# A nanobody against 2-oxoglutarate ferredoxin oxidoreductase subunit gamma

The target was 2-oxoglutarate ferredoxin oxidoreductase subunit gamma from Eubacteriales.

Target sequence: MLKEFRLSGTGGQGIILAAILLAEGATRQGLNVVQTQSYGPEARGGASKAEVKISDEPIDYPKVEMPELLLALSQEAYDKYHNSVQERGIIIVDEDLVPHTVNTNCQLFKIPFTRLAKENIGKEIVTNIVALGAIAALTKELDSTSILEALQQRIPSHLLDINLDAYNLGYKQGVQAYAQSQTFTRLEQNSQ

Starting nanobody, numbered sequentially along the chain: EVQLVESGGGLVQAGGSLRLSCAASGRISGILIMGWFRQAPGKERTFVARIILLFDEPYYADSVKGRFTISRDNAKNTVYLQMNSLKPEDTAIYYCAALPKAFYDGSSVYWGQGTQVTVSS

Co-folded model of the target and the binder:
Amino acid sequence: MLKEFRLSGTGGQGIILAAILLAEGATRQGLNVVQTQSYGPEARGGASKAEVKISDEPIDYPKVEMPELLLALSQEAYDKYHNSVQERGIIIVDEDLVPHTVNTNCQLFKIPFTRLAKENIGKEIVTNIVALGAIAALTKELDSTSILEALQQRIPSHLLDINLDAYNLGYKQGVQAYAQSQTFTRLEQNSQ
Amino acid sequence: EVQLVESGGGLVQAGGSLRLSCAASGRISGILIMGWFRQAPGKERTFVARIILLFDEPYYADSVKGRFTISRDNAKNTVYLQMNSLKPEDTAIYYCAALPKAFYDGSSVYWGQGTQVTVSS
Repeated sequence: MLKEFRLSGTGGQGIILAAILLAEGATRQGLNVVQTQSYGPEARGGASKAEVKISDEPIDYPKVEMPELLLALSQEAYDKYHNSVQERGIIIVDEDLVPHTVNTNCQLFKIPFTRLAKENIGKEIVTNIVALGAIAALTKELDSTSILEALQQRIPSHLLDINLDAYNLGYKQGVQAYAQSQTFTRLEQNSQ
Repeated sequence: EVQLVESGGGLVQAGGSLRLSCAASGRISGILIMGWFRQAPGKERTFVARIILLFDEPYYADSVKGRFTISRDNAKNTVYLQMNSLKPEDTAIYYCAALPKAFYDGSSVYWGQGTQVTVSS
């Protein structure tokens, strides 16, 4: 098994923390993990990325070229990276910050991460953790218990409750998006 | 693999009540959502109710809202459907369903064998 993730947006610090937590969660599950990042171009506002590979075998090539999952928290990140996602892969976007998407063979999930962080949690700064929860819900190889343990170790204790709430909200939103996009939603639409 | 076993079906008069149970076994740790579907004679299988397991959050088809309640027993990996104010149009085979995490790679919904509910007028 090999899974490749690309998290992207503006404000790479938040993206990098989400990728570190994803990687540490996978490590706690006993998986082999490589986590890398790059900063945007010298021009401010450029798309930044952080990447994670997970495998049950040794990883000898650290670069992510065609991820199975892309998180895009800005229109620029979506525009730059959506074409590199594997066929039948997953693209998760911030519904409000990525208003323009194209039809592809990828599964597209639109979740208002920034709005949820601001309105339901009260702190926009945890948008990345809301997104991390959704990634966990949509990825079978990731165990929520392991990611939650990584949160508890890495996040300062006075900030832990808000980050746990953000993660759990994101996880719920991911499950709901899945339910709406797949079997349950199609079967519901056929009920008369 | 996940196995789902329904129970609690039967014959009941209109206005009556039944409680269905669905016991899940096997590799259940990857199941996100459980729910109930029904199939009337000669018709397609249709959605009744589902519950998001982690949050105990229910959702219902409009045709059963206010009459049916989905719930779970965390200790027993069992989901229930309490059916009140039953009508003859509720007559169907009721199927338990479980939805796994890995849906985007072509994974299928797990189905039980079904339990018959018959509501007499």

All structures and outcomes were computed rather than measured, with each effect judged by comparing predicted complexes.

## The CDR loops and the helix around target Tyr171

Round 1 introduced G35N, F55S and V109T into the starting nanobody, which came out far ahead of this variant in the prediction and remained the parent, the best design so far. The variant could not be placed reliably on the target. Binder Gly35 and Val109 had made no steady contact, but Phe55 in CDR2 had rested against the target's Asn168, Tyr171 and Lys172. Serine is too small to cover that surface, a plausible cost, though the other mutations may have contributed.

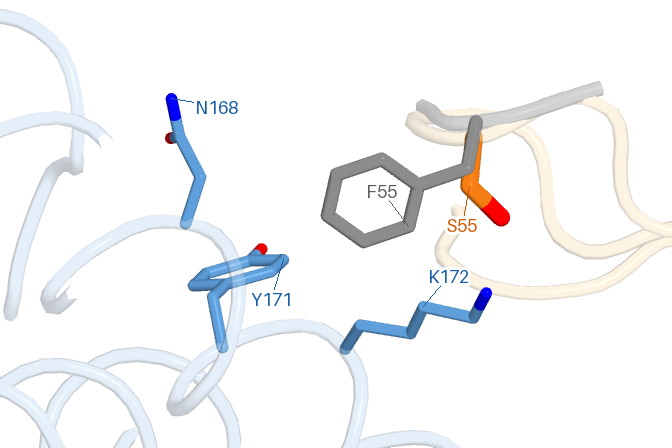
F55S laid onto the parent's pose near target Asn168, Tyr171 and Lys172, with the old side chain gray, the new one orange and target residues blue. Here and below, any dashes link polar atoms that lie close in one sampled model; some don't hold up in repeat predictions, and the text doesn't count them.

Round 2 combined L32F, R50A and Y104F, and predicted binding was greatly reduced. In the parent, binder Leu32, Arg50 and Tyr104 had touched the target's Val175, Phe184 and Ile90, respectively. The mutations added bulk at the first site, removed a long charged side chain at the second and deleted a hydroxyl at the third. With no dependable pose, their effects could not be separated.

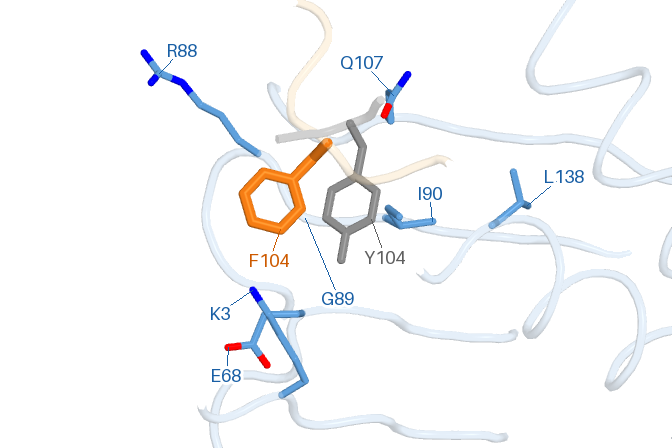
Y104F with target residues including Arg88, Ile90 and Leu138.

In round 3, L99W, A102E and Y104T, all in CDR3, gave a poorer predicted binder whose placement was uncertain. Binder Leu99 had sat against the target's Tyr178 and Phe184, where tryptophan may have been too large. Binder Ala102, which had only grazed target Lys140, acquired a charge, while position 104 lost the ring that had met target Ile90.

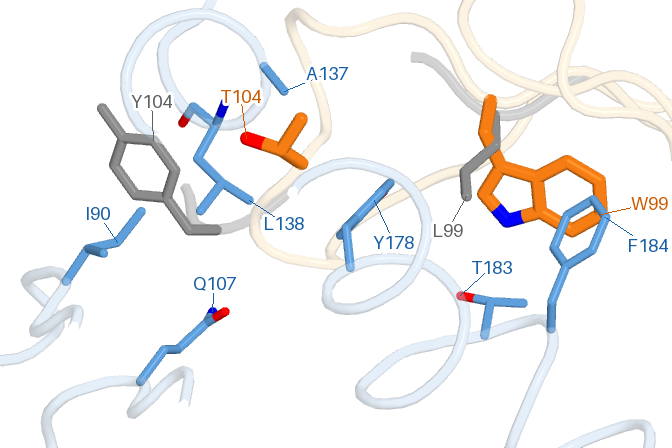
Y104T and L99W laid onto the parent's pose near target Ile90, Tyr178 and Phe184.

Round 4 tried L32Y, I33V and I52F. The modelled interaction got much weaker, and no trustworthy pose emerged. All three original binder residues had touched the target's Val175, with Ile33 also reaching Ala179 and Phe184, and Ile52 reaching Gln176. Adding two rings while shortening a neighbor may have spoiled the fit around this helix.

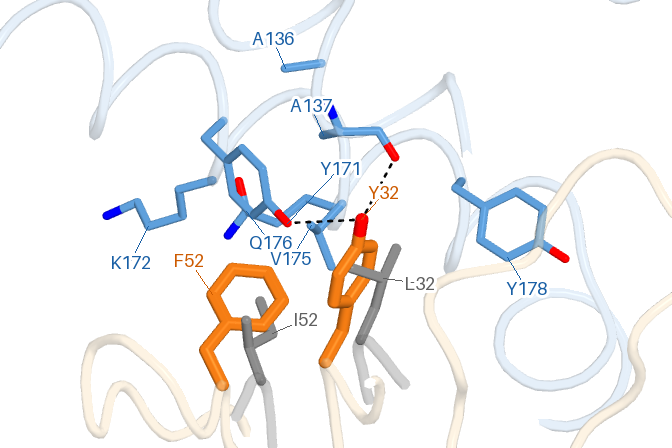
L32Y and I52F with target residues including Tyr171, Val175 and Gln176.

With G35P, F55S and Y104I, round 5 came out behind in the prediction, again without a settled pose. The binder gave up the Phe55 ring beside target Tyr171 and the Tyr104 ring beside target Ile90. Proline at the previously noncontacting position 35 could also have distorted the backbone, since it is far more constrained than glycine.

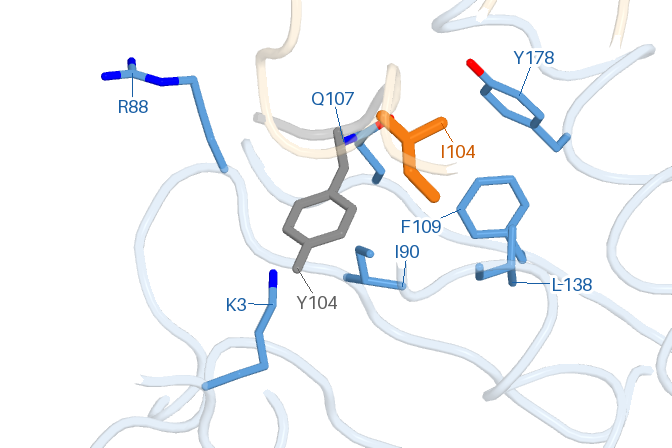
Y104I with target residues including Ile90, Phe109 and Leu138.

## CDR2, CDR3 and the surface around target Tyr178

Round 6 brought R50K, Y59R and A102V, and predicted binding was reduced. Binder Lys50 kept arginine's contact with target Phe184 and added a salt bridge to Glu188. Binder Val102 gained a backbone hydrogen bond to target Tyr178, and framework Phe47 gained one to target Ser191. However, binder Ile52 lost target Val175, and where Tyr59 had touched target Glu188, the new Arg59 lay near the target's positively charged Lys172. That repulsion and lost packing may have outweighed the gains.

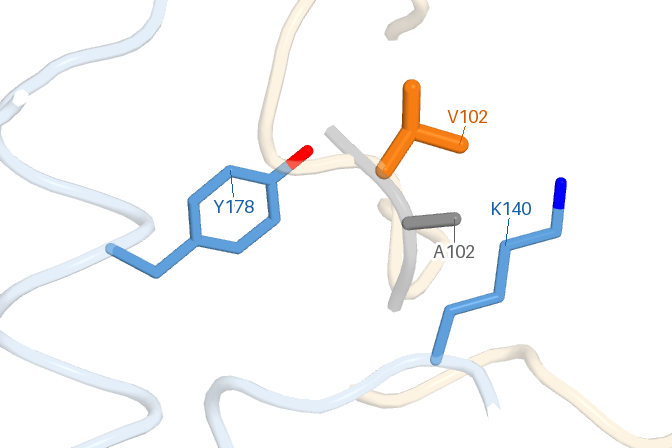
A102V with target Lys140 and Tyr178.

Round 7 brought I33L, P100R and A102I, and predicted binding was improved, making this variant the parent. Where binder Ala102 had only brushed target Lys140, Ile102 nestled among the target's Ile90, Gln107, Phe109 and Tyr178. Binder Arg100 kept proline's backbone hydrogen bond to target Tyr178, and Leu33 kept target Val175 and Phe184 but released Ala179.

The pose also shifted. Binder Phe103 reached target Gly89, while binder Ser108 hydrogen-bonded to target Tyr178 and touched Gln182. Isoleucine filling a largely hydrophobic patch, which valine had not reached, is an attractive explanation, but no variant isolated it.

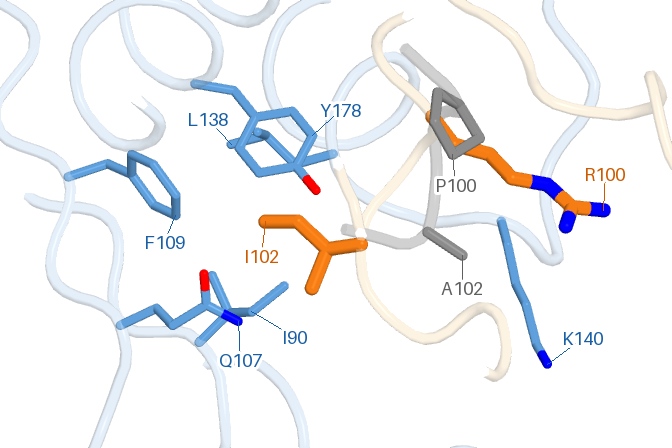
A102I and P100R with target residues including Ile90, Phe109 and Tyr178.

In round 8, L54I, Y104S and S108R came out behind the new parent in the prediction. Binder Ile54 touched target Tyr171 just as leucine had. Binder Ser104, however, lost the contact that tyrosine had made with target Lys140 in the shifted pose, and neighboring Phe103 came away from target Gly89 and Ile90. Binder Arg108 only skimmed target Tyr178, giving up serine's hydrogen bond and its contact with Gln182. The loosening of CDR3 probably explains the result.

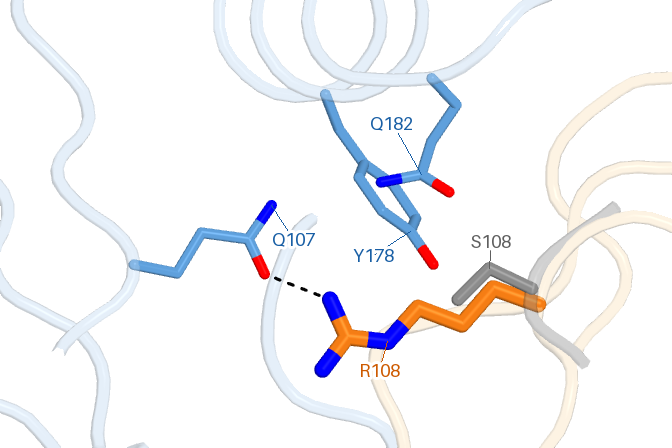
S108R with target Gln107, Tyr178 and Gln182.

## Around target Lys172 and Lys140

Round 9 made the single mutation E57H, which produced a much poorer predicted binder with no reliable placement. Binder Glu57 in CDR2 had lain against the target's Lys172 and formed a salt bridge with it. Histidine carries no negative charge and has a rigid ring. Because nothing else was mutated, the loss can be assigned to this position, most likely to the missing charge pair.

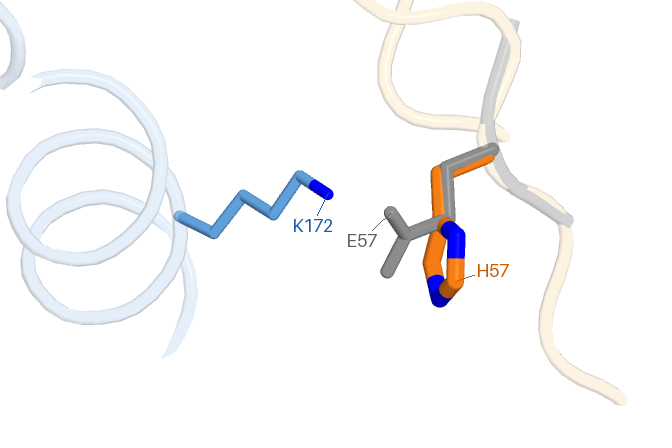
E57H laid onto the parent's pose beside target Lys172.

For round 10, the mutations were F55D, L99W and F103E, and the modelled interaction got far weaker, leaving the pose unresolved. Binder Phe55 had covered target Asn168, Tyr171 and Lys172, and Leu99 had fitted against target Tyr178, Ala179, Gln182 and Phe184. Binder Phe103 had touched target Gly89, Ile90 and Lys140, with a backbone hydrogen bond to the lysine. Replacing two rings with acids while enlarging the leucine disturbed too much to blame any one mutation.

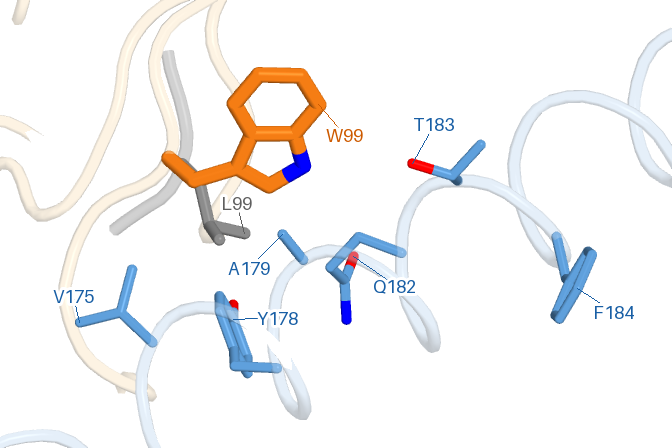
L99W with target residues including Tyr178, Ala179, Gln182 and Phe184.

Round 11 made the single mutation F103D, which produced a better predicted binder and was carried forward. Binder Asp103 gave up phenylalanine's contacts with target Gly89 and Ile90 and the backbone hydrogen bond, but stayed against target Lys140 and formed a salt bridge with it. The charge pair was apparently worth more than the ring. Round 10 had also put an acid here, so its result may have reflected the accompanying mutations or glutamate's extra length.

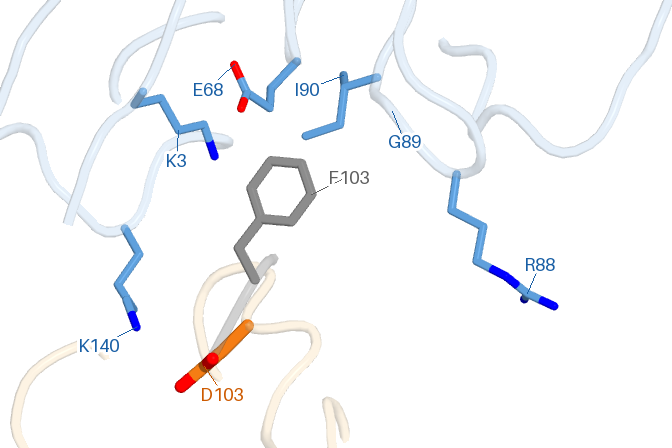
F103D with target residues including Gly89, Ile90 and Lys140.

## The target's Asn168 to Phe184 stretch

Y59W, L99P and R100K followed in round 12, and predicted binding fell sharply. No convincing pose was found. In the parent, binder Tyr59 had touched target Leu187, Leu99 had occupied the surface between target Tyr178 and Phe184, and Arg100 had made a backbone hydrogen bond to Tyr178. Lysine could in principle keep that bond, but a proline just before it would both remove leucine's packing and constrain the loop, making L99P a reasonable suspect.

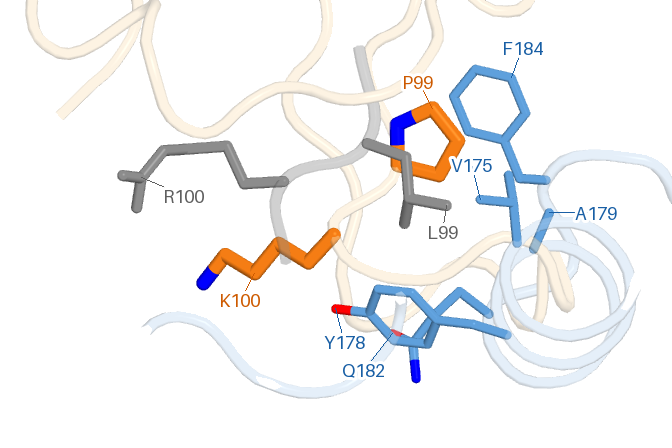
L99P and R100K laid onto the parent's pose near target Tyr178, Gln182 and Phe184.

Round 13 combined L54R, E57D and S107P, came out ahead in the prediction and became the parent. Binder Arg54 kept leucine's contact with target Tyr171 and added a hydrogen bond to Asn168. Arginine can do both because its polar tip sits on a long aliphatic stem. Binder Asp57 preserved the salt bridge to target Lys172, consistent with charge mattering more than length there. Neither serine nor proline at binder position 107 made steady contact. The new hydrogen bond was the visible gain, though the credit belongs to the set.

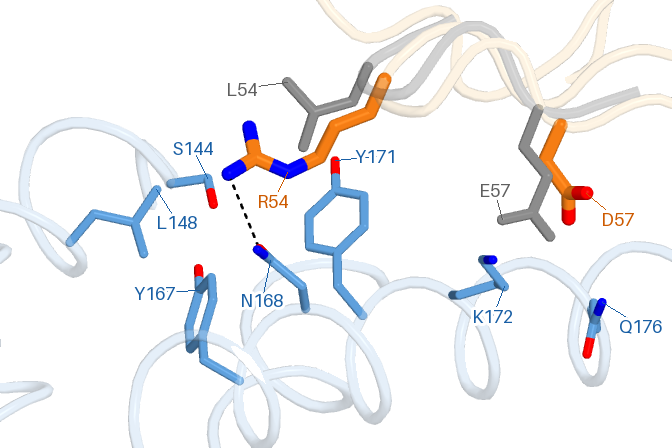
L54R and E57D with target residues including Asn168, Tyr171 and Lys172.

In round 14, L33E alone made the modelled interaction weaker. Binder Glu33 touched the target's Val175 and Phe184 just as leucine had, so the contacts by themselves do not explain the drop. A likely reason is the cost of stripping water from a carboxylate to hold it against nonpolar side chains.

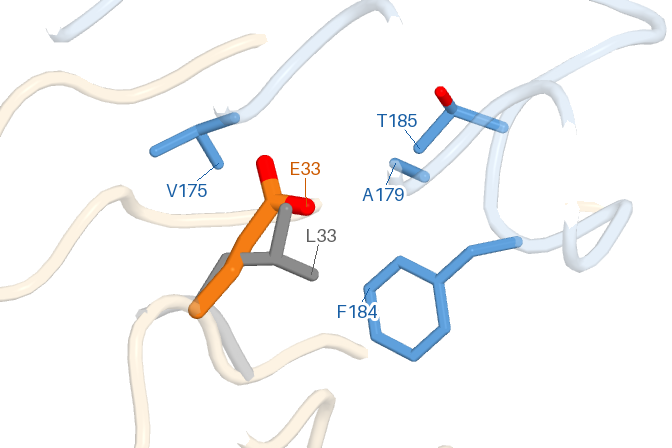
L33E with target Val175, Ala179, Phe184 and Thr185.

Round 15 tested L32F, G35A and D103L, which came out far behind in the prediction and could not be positioned with confidence. Binder Leu32 had fitted against target Tyr171, Val175 and Tyr178, and Gly35 had just reached target Phe184, so larger residues might have crowded either site. Leucine at binder position 103 also could not form aspartate's salt bridge to target Lys140.

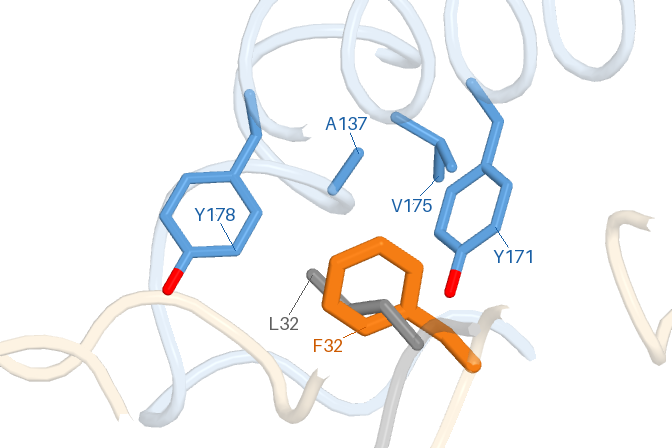
L32F with target Ala137, Tyr171, Val175 and Tyr178.

## The whole interface

The best design was the round 13 variant, carrying I33L, L54R, E57D, P100R, A102I, F103D and S107P. It was a far better predicted binder than the starting nanobody, and its interface was modelled with confidence.

Final sequence: EVQLVESGGGLVQAGGSLRLSCAASGRISGILLMGWFRQAPGKERTFVARIILRFDDPYYADSVKGRFTISRDNAKNTVYLQMNSLKPEDTAIYYCAALRKIDYDGPSVYWGQGTQVTVSS

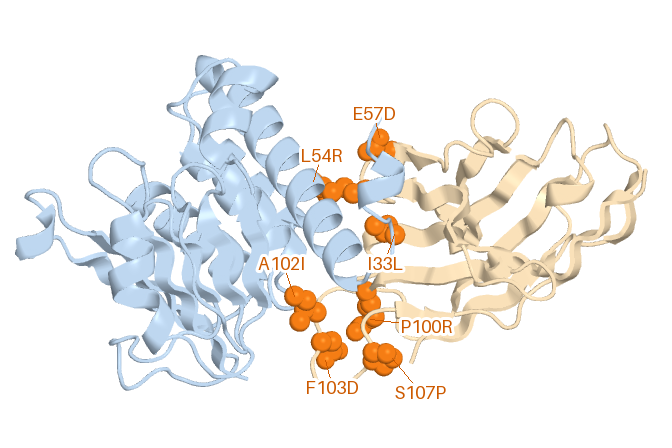
The final complex, with the target pale blue, the binder pale orange and the side chains that differ from the start as orange spheres.

The predictions favor aliphatic side chains over the target's hydrophobic surface. Binder Leu32, Leu33 and Ile52 surrounded target Val175, Leu99 lay between target Tyr178 and Phe184, and Ile102 met target Ile90, Phe109 and Tyr178. The binder's Phe55 ring covered target Tyr171, while Phe37, Ala97 and Val109 helped enclose target Phe184.

They also favor an acid at binder position 57 facing target Lys172 and an aspartate at 103 facing target Lys140, both supported by single mutations. Hydrogen bonds completed the modelled interface: binder Arg54 to target Asn168, Ser108 and the Arg100 backbone to target Tyr178, and Tyr104 to the backbone of target Arg88. Binder Lys101, which was never mutated, bonded to the backbone of target Ala136, Thr139 and Leu142.

The clearest things to avoid, according to the predictions, are losing the acid at binder position 57 and placing one at 33. Rings at 32 or 52, tryptophan or proline at 99, arginine at 59 or 108, and any replacement of Gly35, Phe55 or Tyr104 appeared only in poorer predicted binders. Those mutations always came in combination, so they call for caution without being ruled out.